# Side-chain edits in a minibinder against DinB

The target was protein DinB from Bacillus subtilis: MSDFAFKLYEYNVWANQQIFNRLKELPKEIYHQEIQSVFPSISHVLSHVYLSDLGWIEVFSGKTLSDALALAEQLKEQTEAKEIEEMEDLFLRLSERYILFLQQKEQLNKPLQIQNPSSGIMKTTVSELLPHVVNHGTYHRGNITAMLRQAGYASAPTDYGLYLFMTKTEKA

The starting design was a 64-residue minibinder: GLEDLTDYQLANIAMAKLDEARAKKAKYPTGKKGRKALRRARRAESILFAYYFPVYVISEDDLR

Modelled complex:
């Protein structure tokens, strides 16, 4: 079984892979190239998304936001320094962790309490919060598309509708 | 000003402020200096939470 949140996460894995496949088609230098934008380079965008997604799966698994932040800060510099193939491997391994976690139906319904240090507690579930991970990924894939255009390159298509067409359409 | 900084730049500033505040808390674990250091650390942490786990809107007061 897949509920909608799990299906949406599978889309996110596909969409990230489209970005990595495209980046591997381009000159190696594009990955770390300085581009005047919301991040200094495409590598910084992907590092940010990876660390954010890593933090969320820690929280889904019972860690605090403070634990997740500490982990992100510990890993920031080494993650930013990785080459595209290493980063692709990190994303793949992280997605495998997400998929194993989410295949257990009780984990999707798991209650969460998310506390911001400056405000109150948000009570939610993994299934309700998981779309944020996907939306955040989509937001930053848009950043990557714009940055690639500034550098003179087209990105890859990553639309959810395209994913649905490719996965739900019966081939003749 | 704040509007001239990207989220990435703000996060880097917050990390530096957090390191500084943690060092001061370690040097002054109790008392008024310790309480101020802890408050500054919590403000820097709030910026970093908003950066990675967007549950908070960053303000200029968060940088003070």
């Amino acid at each position: 079984m897949s509920d909608f949140a799990f299906k949406l996460y599978e889309y996110n894995v596909w969409a990230n892979q489209q970005i990595f496949n495209r980046l591997k088609e381009l000159p190696k230098e594009i990955y770390h190239q300085e581009i005047q934008s919301v991040f200094p380079s495409i590598s910084h965008v992907l590092s940010h998304v990876y660390l954010s997604d890593l933090g969320w799966i820690e929280v889904f698994s019972g860690k605090t936001l403070s634990d997740a932040l500490a982990l992100a800060e510990q890993l920031k510099e080494q993650t930013e320094a990785k080459e595209i193939e290493e980063m692709e491997d990190l994303f793949l391994r992280l997605s495998e962790r997400y998929i194993l976690f989410l295949q257990q139906k009780e984990q999707l319904n798991k209650p969460l309490q998310i506390q911001n240090p400056s405000s109150g507690i948000m009570k939610t579930t993994v299934s309700e919060l998981l779309p944020h991970v996907v939306n955040h990924g989509t937001y930053h894939r848009g950043n990557i598309t714009a940055m690639l255009r500034q550098a003179g390159y087209a990105s890859a298509p990553t639309d959810y509708g395209l994913y649905l067409f490719m996965t739900k359409t019966e081939k003749a | 000003g704040l509007e001239d900084l990207t989220d990435y730049q703000l996060a880097n500033i917050a990390m530096a402020k957090l390191d500084e505040a943690r060092a001061k808390k370690a040097k002054y674990p109790t008392g008024k200096k310790g309480r101020k250091a802890l408050r500054r650390a919590r403000r820097a942490e709030s910026i970093l939470f908003a950066y990675y786990f967007p549950v908070y809107v960053i303000s200029e007061d968060d940088l003070r």

The target site combined helical surfaces, bearing hydrophobic Trp56, Leu65 and Leu69, charged Glu73 and Lys76, and several histidines, with loops around Phe39 and Pro117. The binder faced it with two helices and the loop following the second. All structures and binding outcomes were computed rather than measured.

## Trial 1: Phe49Leu/Tyr56Phe

Binder Phe49, in the second helix, touched target Leu65, Ser66, Leu69 and Pro117, while loop residue Tyr56 touched target Ser118. The variant was predicted to perform better than the start and became the running best. Leu49 kept most of the old contacts, and Phe56 lay against target Ile114, Gln115 and Asn116. Losing the hydroxyl may have suited that strand, though neither edit was tested alone.

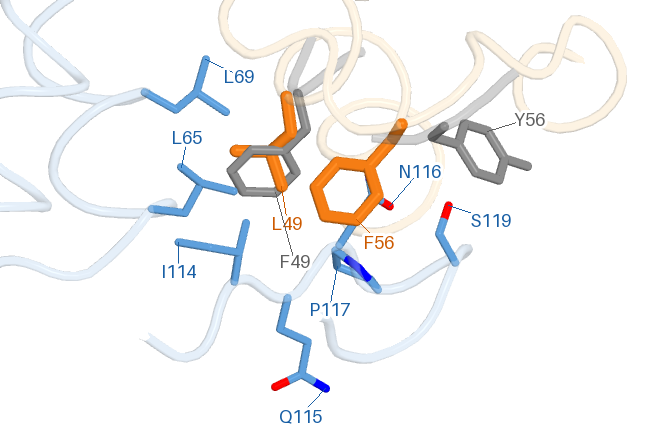
Phe49Leu/Tyr56Phe, with old side chains gray, new ones orange, and target residues, including Leu65, Leu69 and Ile114, blue. Throughout, dashed lines are the polar contacts of just the one model drawn; only those that persist from model to model count as bonds in the text.

## Trial 2: Asn12Leu/Pro54Leu

Binder Asn12, in the first helix, grazed target Lys76, and loop residue Pro54 rested on target His132. The edits hurt predicted binding. Both leucines made only marginal contact, and binder Tyr51 traded its side-chain hydrogen bond to target His48 for a backbone one. Proline's rigid ring may have shaped the loop.

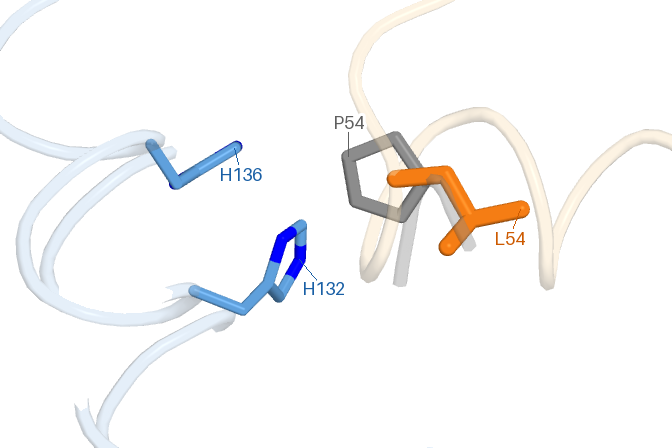
Pro54Leu beside target His132 and His136.

## Trial 3: Pro54Leu/Phe56Met

Binder Pro54 met target His132, and Phe56 covered target Ile114 through Asn116. The predicted effect on binding was negative. Leu54 again only brushed the target, and Met56 found no lasting partner, suggesting that flexible chains replaced these rings poorly.

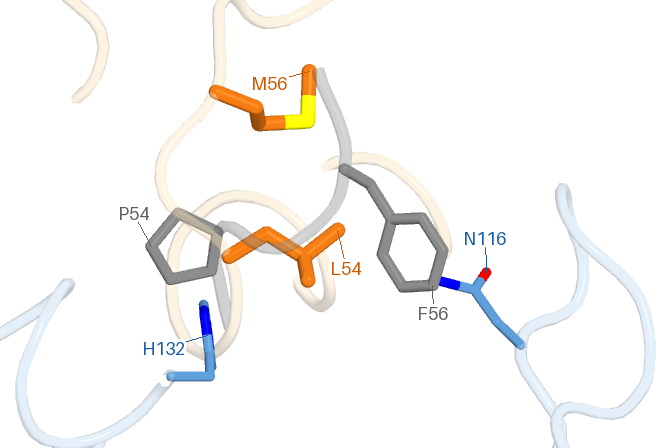
Pro54Leu/Phe56Met near target Asn116 and His132, with the old binder overlaid on the new pose.

## Trial 4: Leu49Ser/Tyr51Gln

Binder Leu49 touched target Leu65, Leu69 and Pro117; Tyr51, in the same helix, touched target Phe39 and hydrogen-bonded to His48. The variant was predicted to perform far worse than the running best. It could not be placed reliably, perhaps because both edits removed nonpolar surface.

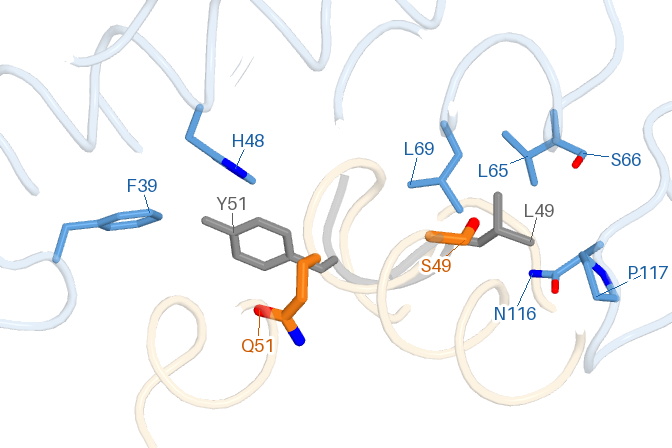
Leu49Ser/Tyr51Gln with target Phe39, His48, Leu65 and Leu69.

## Trial 5: Tyr52Trp/Phe53Trp

At the second helix's end, binder Tyr52 contacted target Leu51, Leu69 and Ala72, while Phe53 nestled among target residues including Gly55, Trp56 and Leu65. The edits greatly hurt predicted binding. No dependable pose emerged; the larger indole rings may not have fitted.

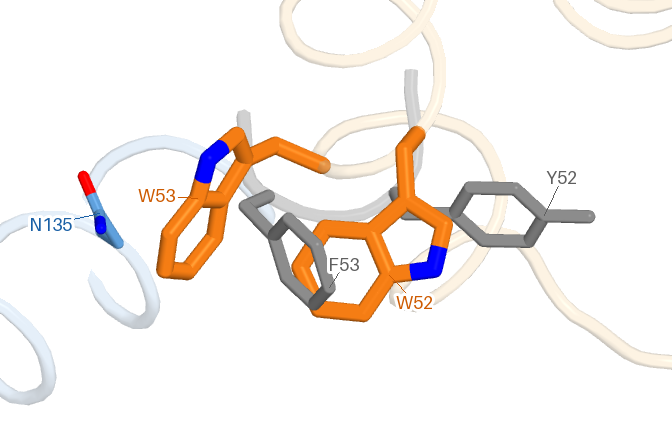
Tyr52Trp/Phe53Trp near target Asn135, with the old binder overlaid on the new pose.

## Trial 6: Met15Arg/Arg42Ile

Binder Met15, in the first helix, lay against target Glu73 and Lys76; Arg42, in the second, had no stable contact. The predicted effect was positive, and the variant became the running best. Arg15 formed a salt bridge with target Glu73, despite the nearby positive Lys76, and Ile42 reached target Pro117. Either gain could explain the result.

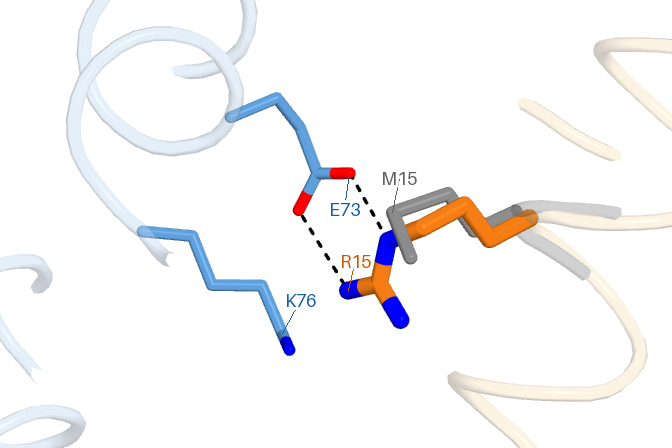
Met15Arg beside target Glu73 and Lys76.

## Trial 7: Pro54Val/Asp62Thr

In the binder's loop, Pro54 touched target His132 and His136, and Asp62 hydrogen-bonded to target Ser118. The variant performed far worse in the prediction. Its placement was uncertain, so a disturbed loop was only a possible cause.

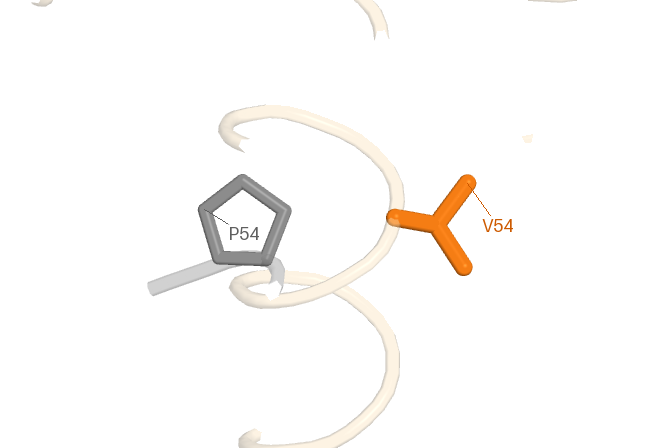
Pro54Val, with the old binder overlaid on the new pose.

## Trial 8: Pro54Thr/Asp62Trp

These edits replaced the same binder residues, the partners of target His132, His136 and Ser118. They severely hurt modelled binding and left no trustworthy pose. Losing proline's backbone constraint, aspartate's hydrogen bond or both may have been responsible.

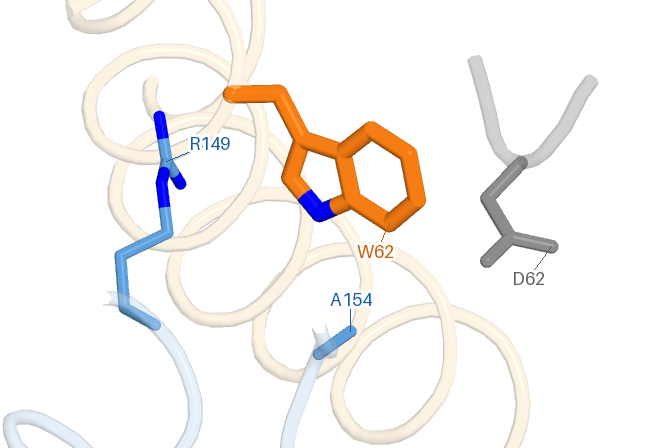
Asp62Trp near target Arg149 and Ala154, with the old binder overlaid on the new pose.

## Trial 9: Phe53Ile/Asp62Tyr

Binder Phe53 occupied the patch around target Trp56 and Leu65, while Asp62 bonded to target Ser118. The predicted effect was strongly negative, with no well-defined complex. Branched isoleucine may have filled the ring's space poorly, although Tyr62 could also have contributed.

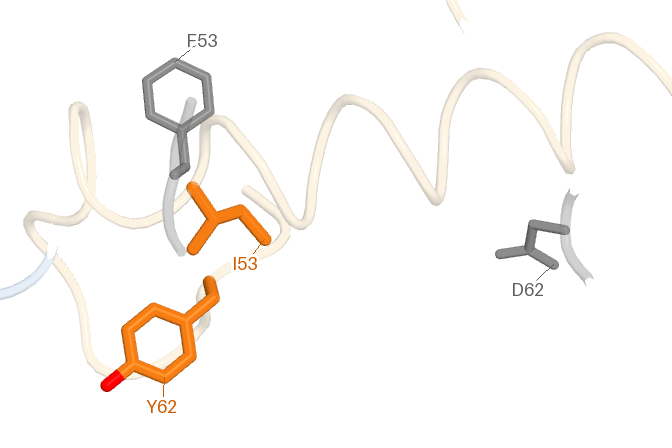
Phe53Ile/Asp62Tyr, with the old binder overlaid on the new pose.

## Trial 10: Leu49Ser/Phe53Leu

Binder Leu49 and Phe53 both leaned on target Leu65 and Leu69. The variant was predicted to perform far worse than the running best. Its contacts were unreliable, but shrinking both side chains probably depleted a shared hydrophobic cluster.

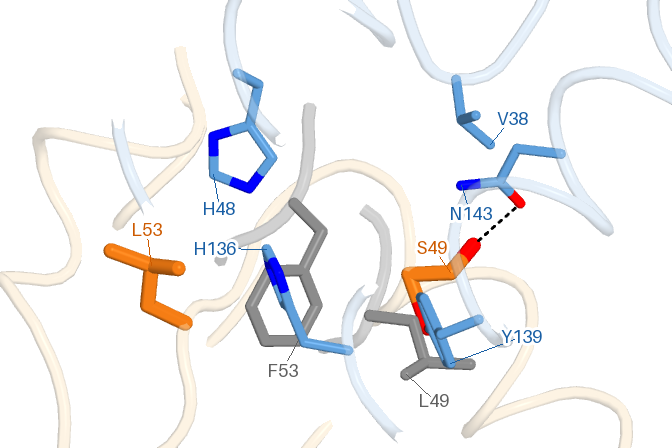
Leu49Ser/Phe53Leu near target Val38, His48 and His136, with the old binder overlaid on the new pose.

## Trial 11: Arg15Asp/Val55Tyr

Binder Arg15 paired with target Glu73, and loop residue Val55 touched target Trp56 and Met122. The edits greatly hurt predicted binding. Asp15 put a negative charge beside target Glu73, probably turning attraction into repulsion. Tyr55 additionally reached target Leu129 and His132, but binder Ile42 and Ser46 lost contacts, so its bulk may also have been costly.

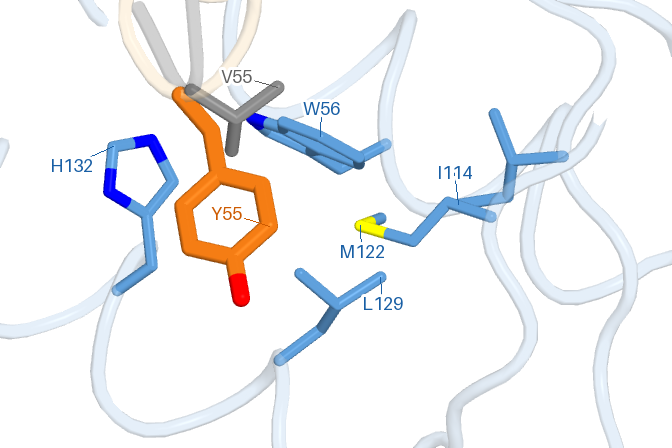
Val55Tyr among target Trp56, Met122, Leu129 and His132.

## Trial 12: Ser46Asn/Leu49Met/Val55Ile

Binder Ser46, in the second helix, hydrogen-bonded to target Asn116 and Ser118. Leu49 touched target Leu65, Leu69 and Asn116, and Val55 touched target Trp56 and Met122. The predicted effect was neutral, and the edits were not kept. Asn46 still bonded to target Ser118, Met49 covered both leucines, and Ile55 retained target Trp56. Similar chemistry apparently sufficed despite some lost contacts.

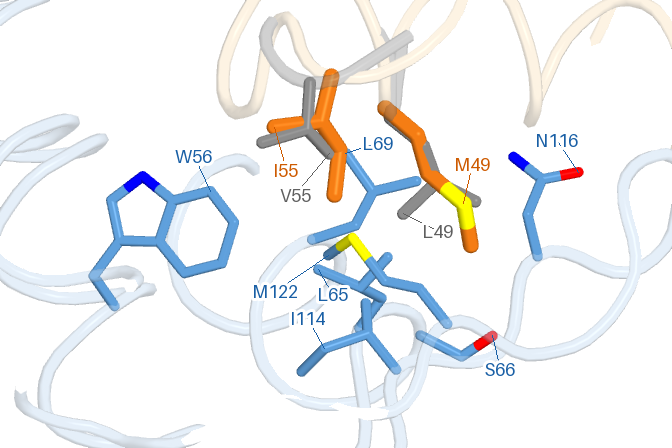
Leu49Met/Val55Ile with target Trp56, Leu65, Leu69 and Met122.

## Trial 13: Leu48His/Pro54Asn/Asp62His

Binder Leu48, in the second helix, touched target Leu69; Pro54 met target His132 and His136, and Asp62 bonded to target Ser118. The variant performed far worse in the prediction. Binder His48 added contact with target Glu73, and Asn54 hydrogen-bonded to target His136, but His62 only skimmed target Ser118. The new contacts apparently could not offset the losses.

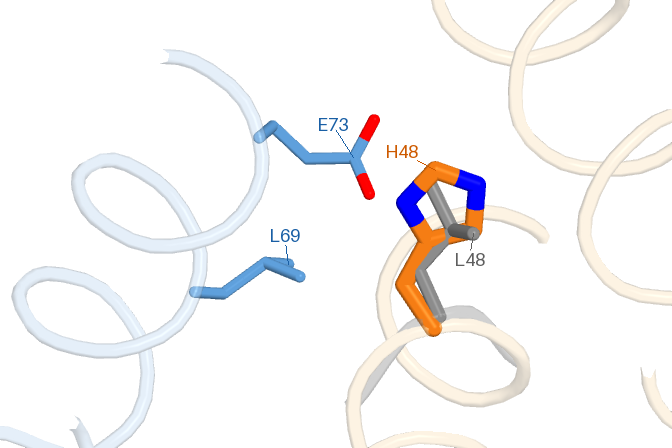
Leu48His beside target Leu69 and Glu73.

## Trial 14: Glu45Thr/Tyr52Lys

Binder Glu45, in the second helix, touched target Leu69; Tyr52 lay on target Leu51, Leu69 and Ala72 and hydrogen-bonded to Glu73. The edits severely hurt computed binding. No credible pose resulted, possibly because lysine could not replace the ring's broad packing surface.

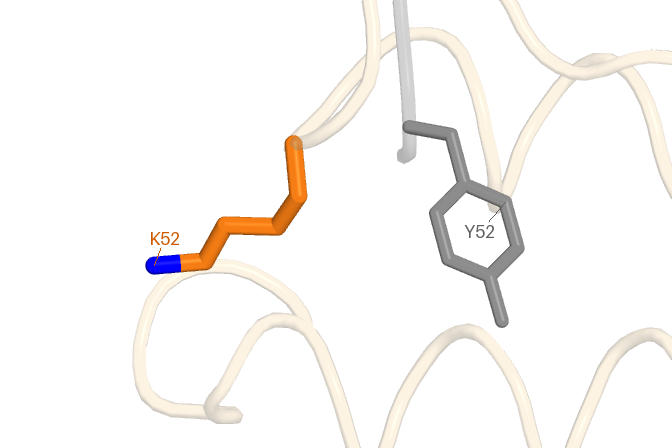
Tyr52Lys, with the old binder overlaid on the new pose.

## Trial 15: Leu49Glu/Asp62Gln

Binder Leu49 contacted target Leu65, Leu69 and Asn116, and Asp62 bonded to target Ser118. The predicted effect was probably negative. Glu49 gained a hydrogen bond to target Asn116 as binder Ser46 lost its bonds there, and Gln62 scarcely reached target Ser118. A carboxylate against leucines may have paid a penalty for shedding water.

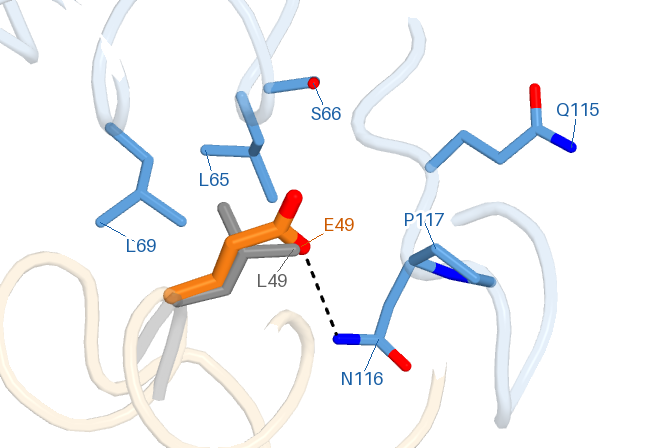
Leu49Glu with target Leu65, Leu69 and Asn116.

## Trial 16: Thr6Ile/Val55Thr

Binder Thr6, in the N-terminal loop, touched target Val38, and Val55 touched target Trp56 and Met122. The variant was predicted to perform worse than the running best. Ile6 lost its contact, while Thr55 kept valine's partners but brought a hydroxyl to nonpolar surroundings. Either change may have outweighed new hydrogen bonds from binder Glu3 to target His136 and His140.

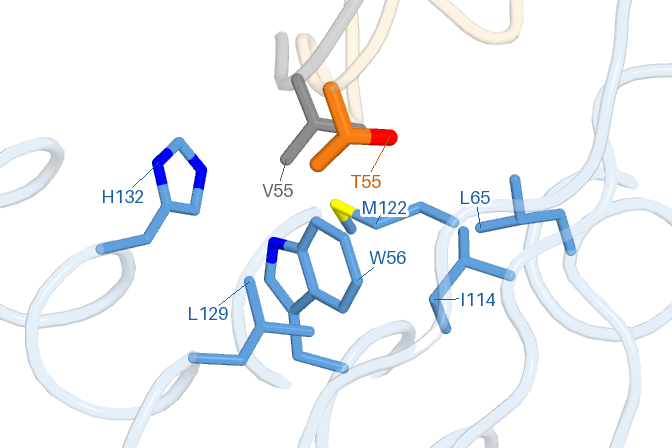
Val55Thr beside target Trp56 and Met122.

## Trial 17: Glu45Met/Val55Trp

Binder Glu45 rested on target Leu69, and Val55 on target Trp56 and Met122. The edits greatly hurt predicted binding and left the pose unresolved. Excess bulk at binder position 55 would fit both this result and the tyrosine variant, though neither isolated it.

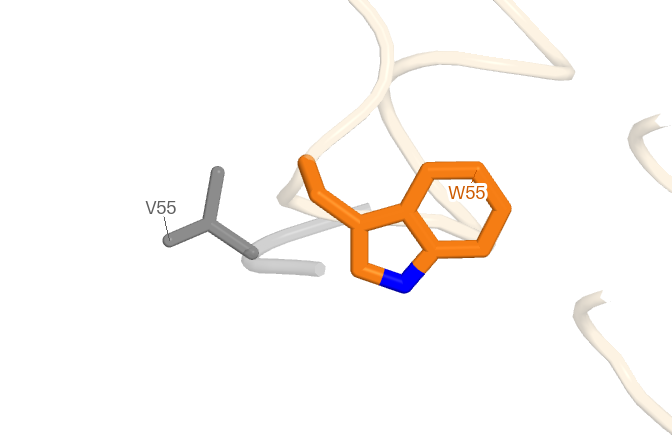
Val55Trp, with the old binder overlaid on the new pose.

## Trial 18: Glu20Lys/Lys25Leu/Ser59Asn

Binder Glu20 and Lys25, in the first helix, and loop residue Ser59 had no persistent target contacts. The predicted effect was positive, and the edits were kept. The new residues made no stable contacts either, so the interface did not explain the gain.

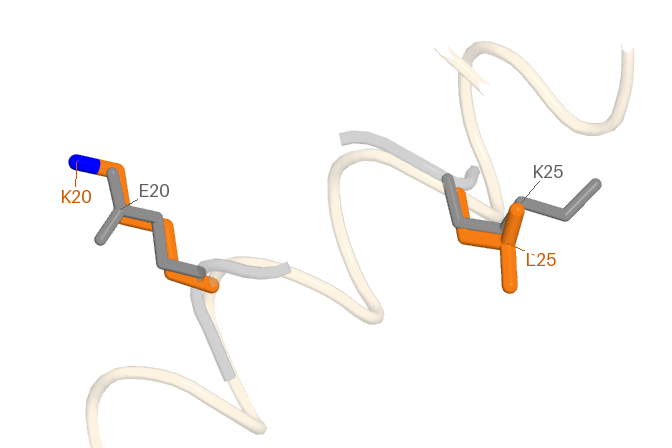
Glu20Lys/Lys25Leu on the binder.

## The best design and what the target favors

The overall best carried Met15Arg/Glu20Lys/Lys25Leu/Arg42Ile/Phe49Leu/Tyr56Phe/Ser59Asn. It had a confidently modelled interface and was predicted to bind far better than the start.

Its sequence was: GLEDLTDYQLANIARAKLDKARAKLAKYPTGKKGRKALRRAIRAESILLAYYFPVFVINEDDLR

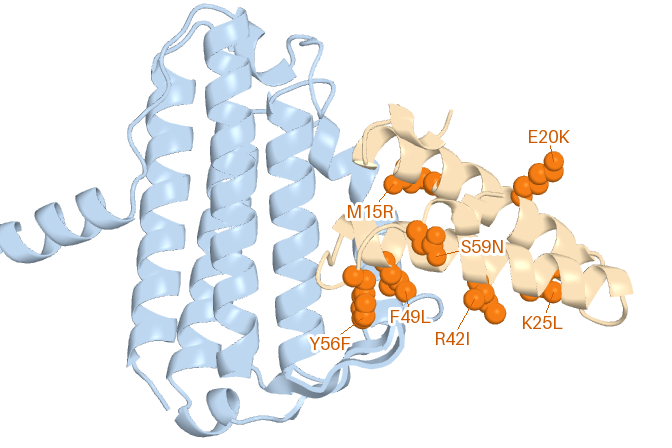
The final complex, with the target pale blue, the binder pale orange and side chains differing from the start as orange spheres.

The predictions favor an aromatic core on the binder: Tyr51 against target Phe39 and His48, Tyr52 against target Leu69 and Ala72, and Phe53 beside target Trp56 and Leu65. Around it, they favor leucine or methionine at binder position 49, proline at 54, valine or isoleucine at 55, and phenylalanine at 56. At the edges, they favor binder Arg15 opposite target Glu73, Ile42 on target Pro117, and hydrogen bonds from binder Ser46 and Asp62 to target Ser118.

They disfavor resizing the core rings, replacing Pro54, putting polar residues at binder positions 49 or 55 or large aromatics at 55, and placing an acid at 15. Because every trial combined edits, these preferences remain inferences about the individual positions.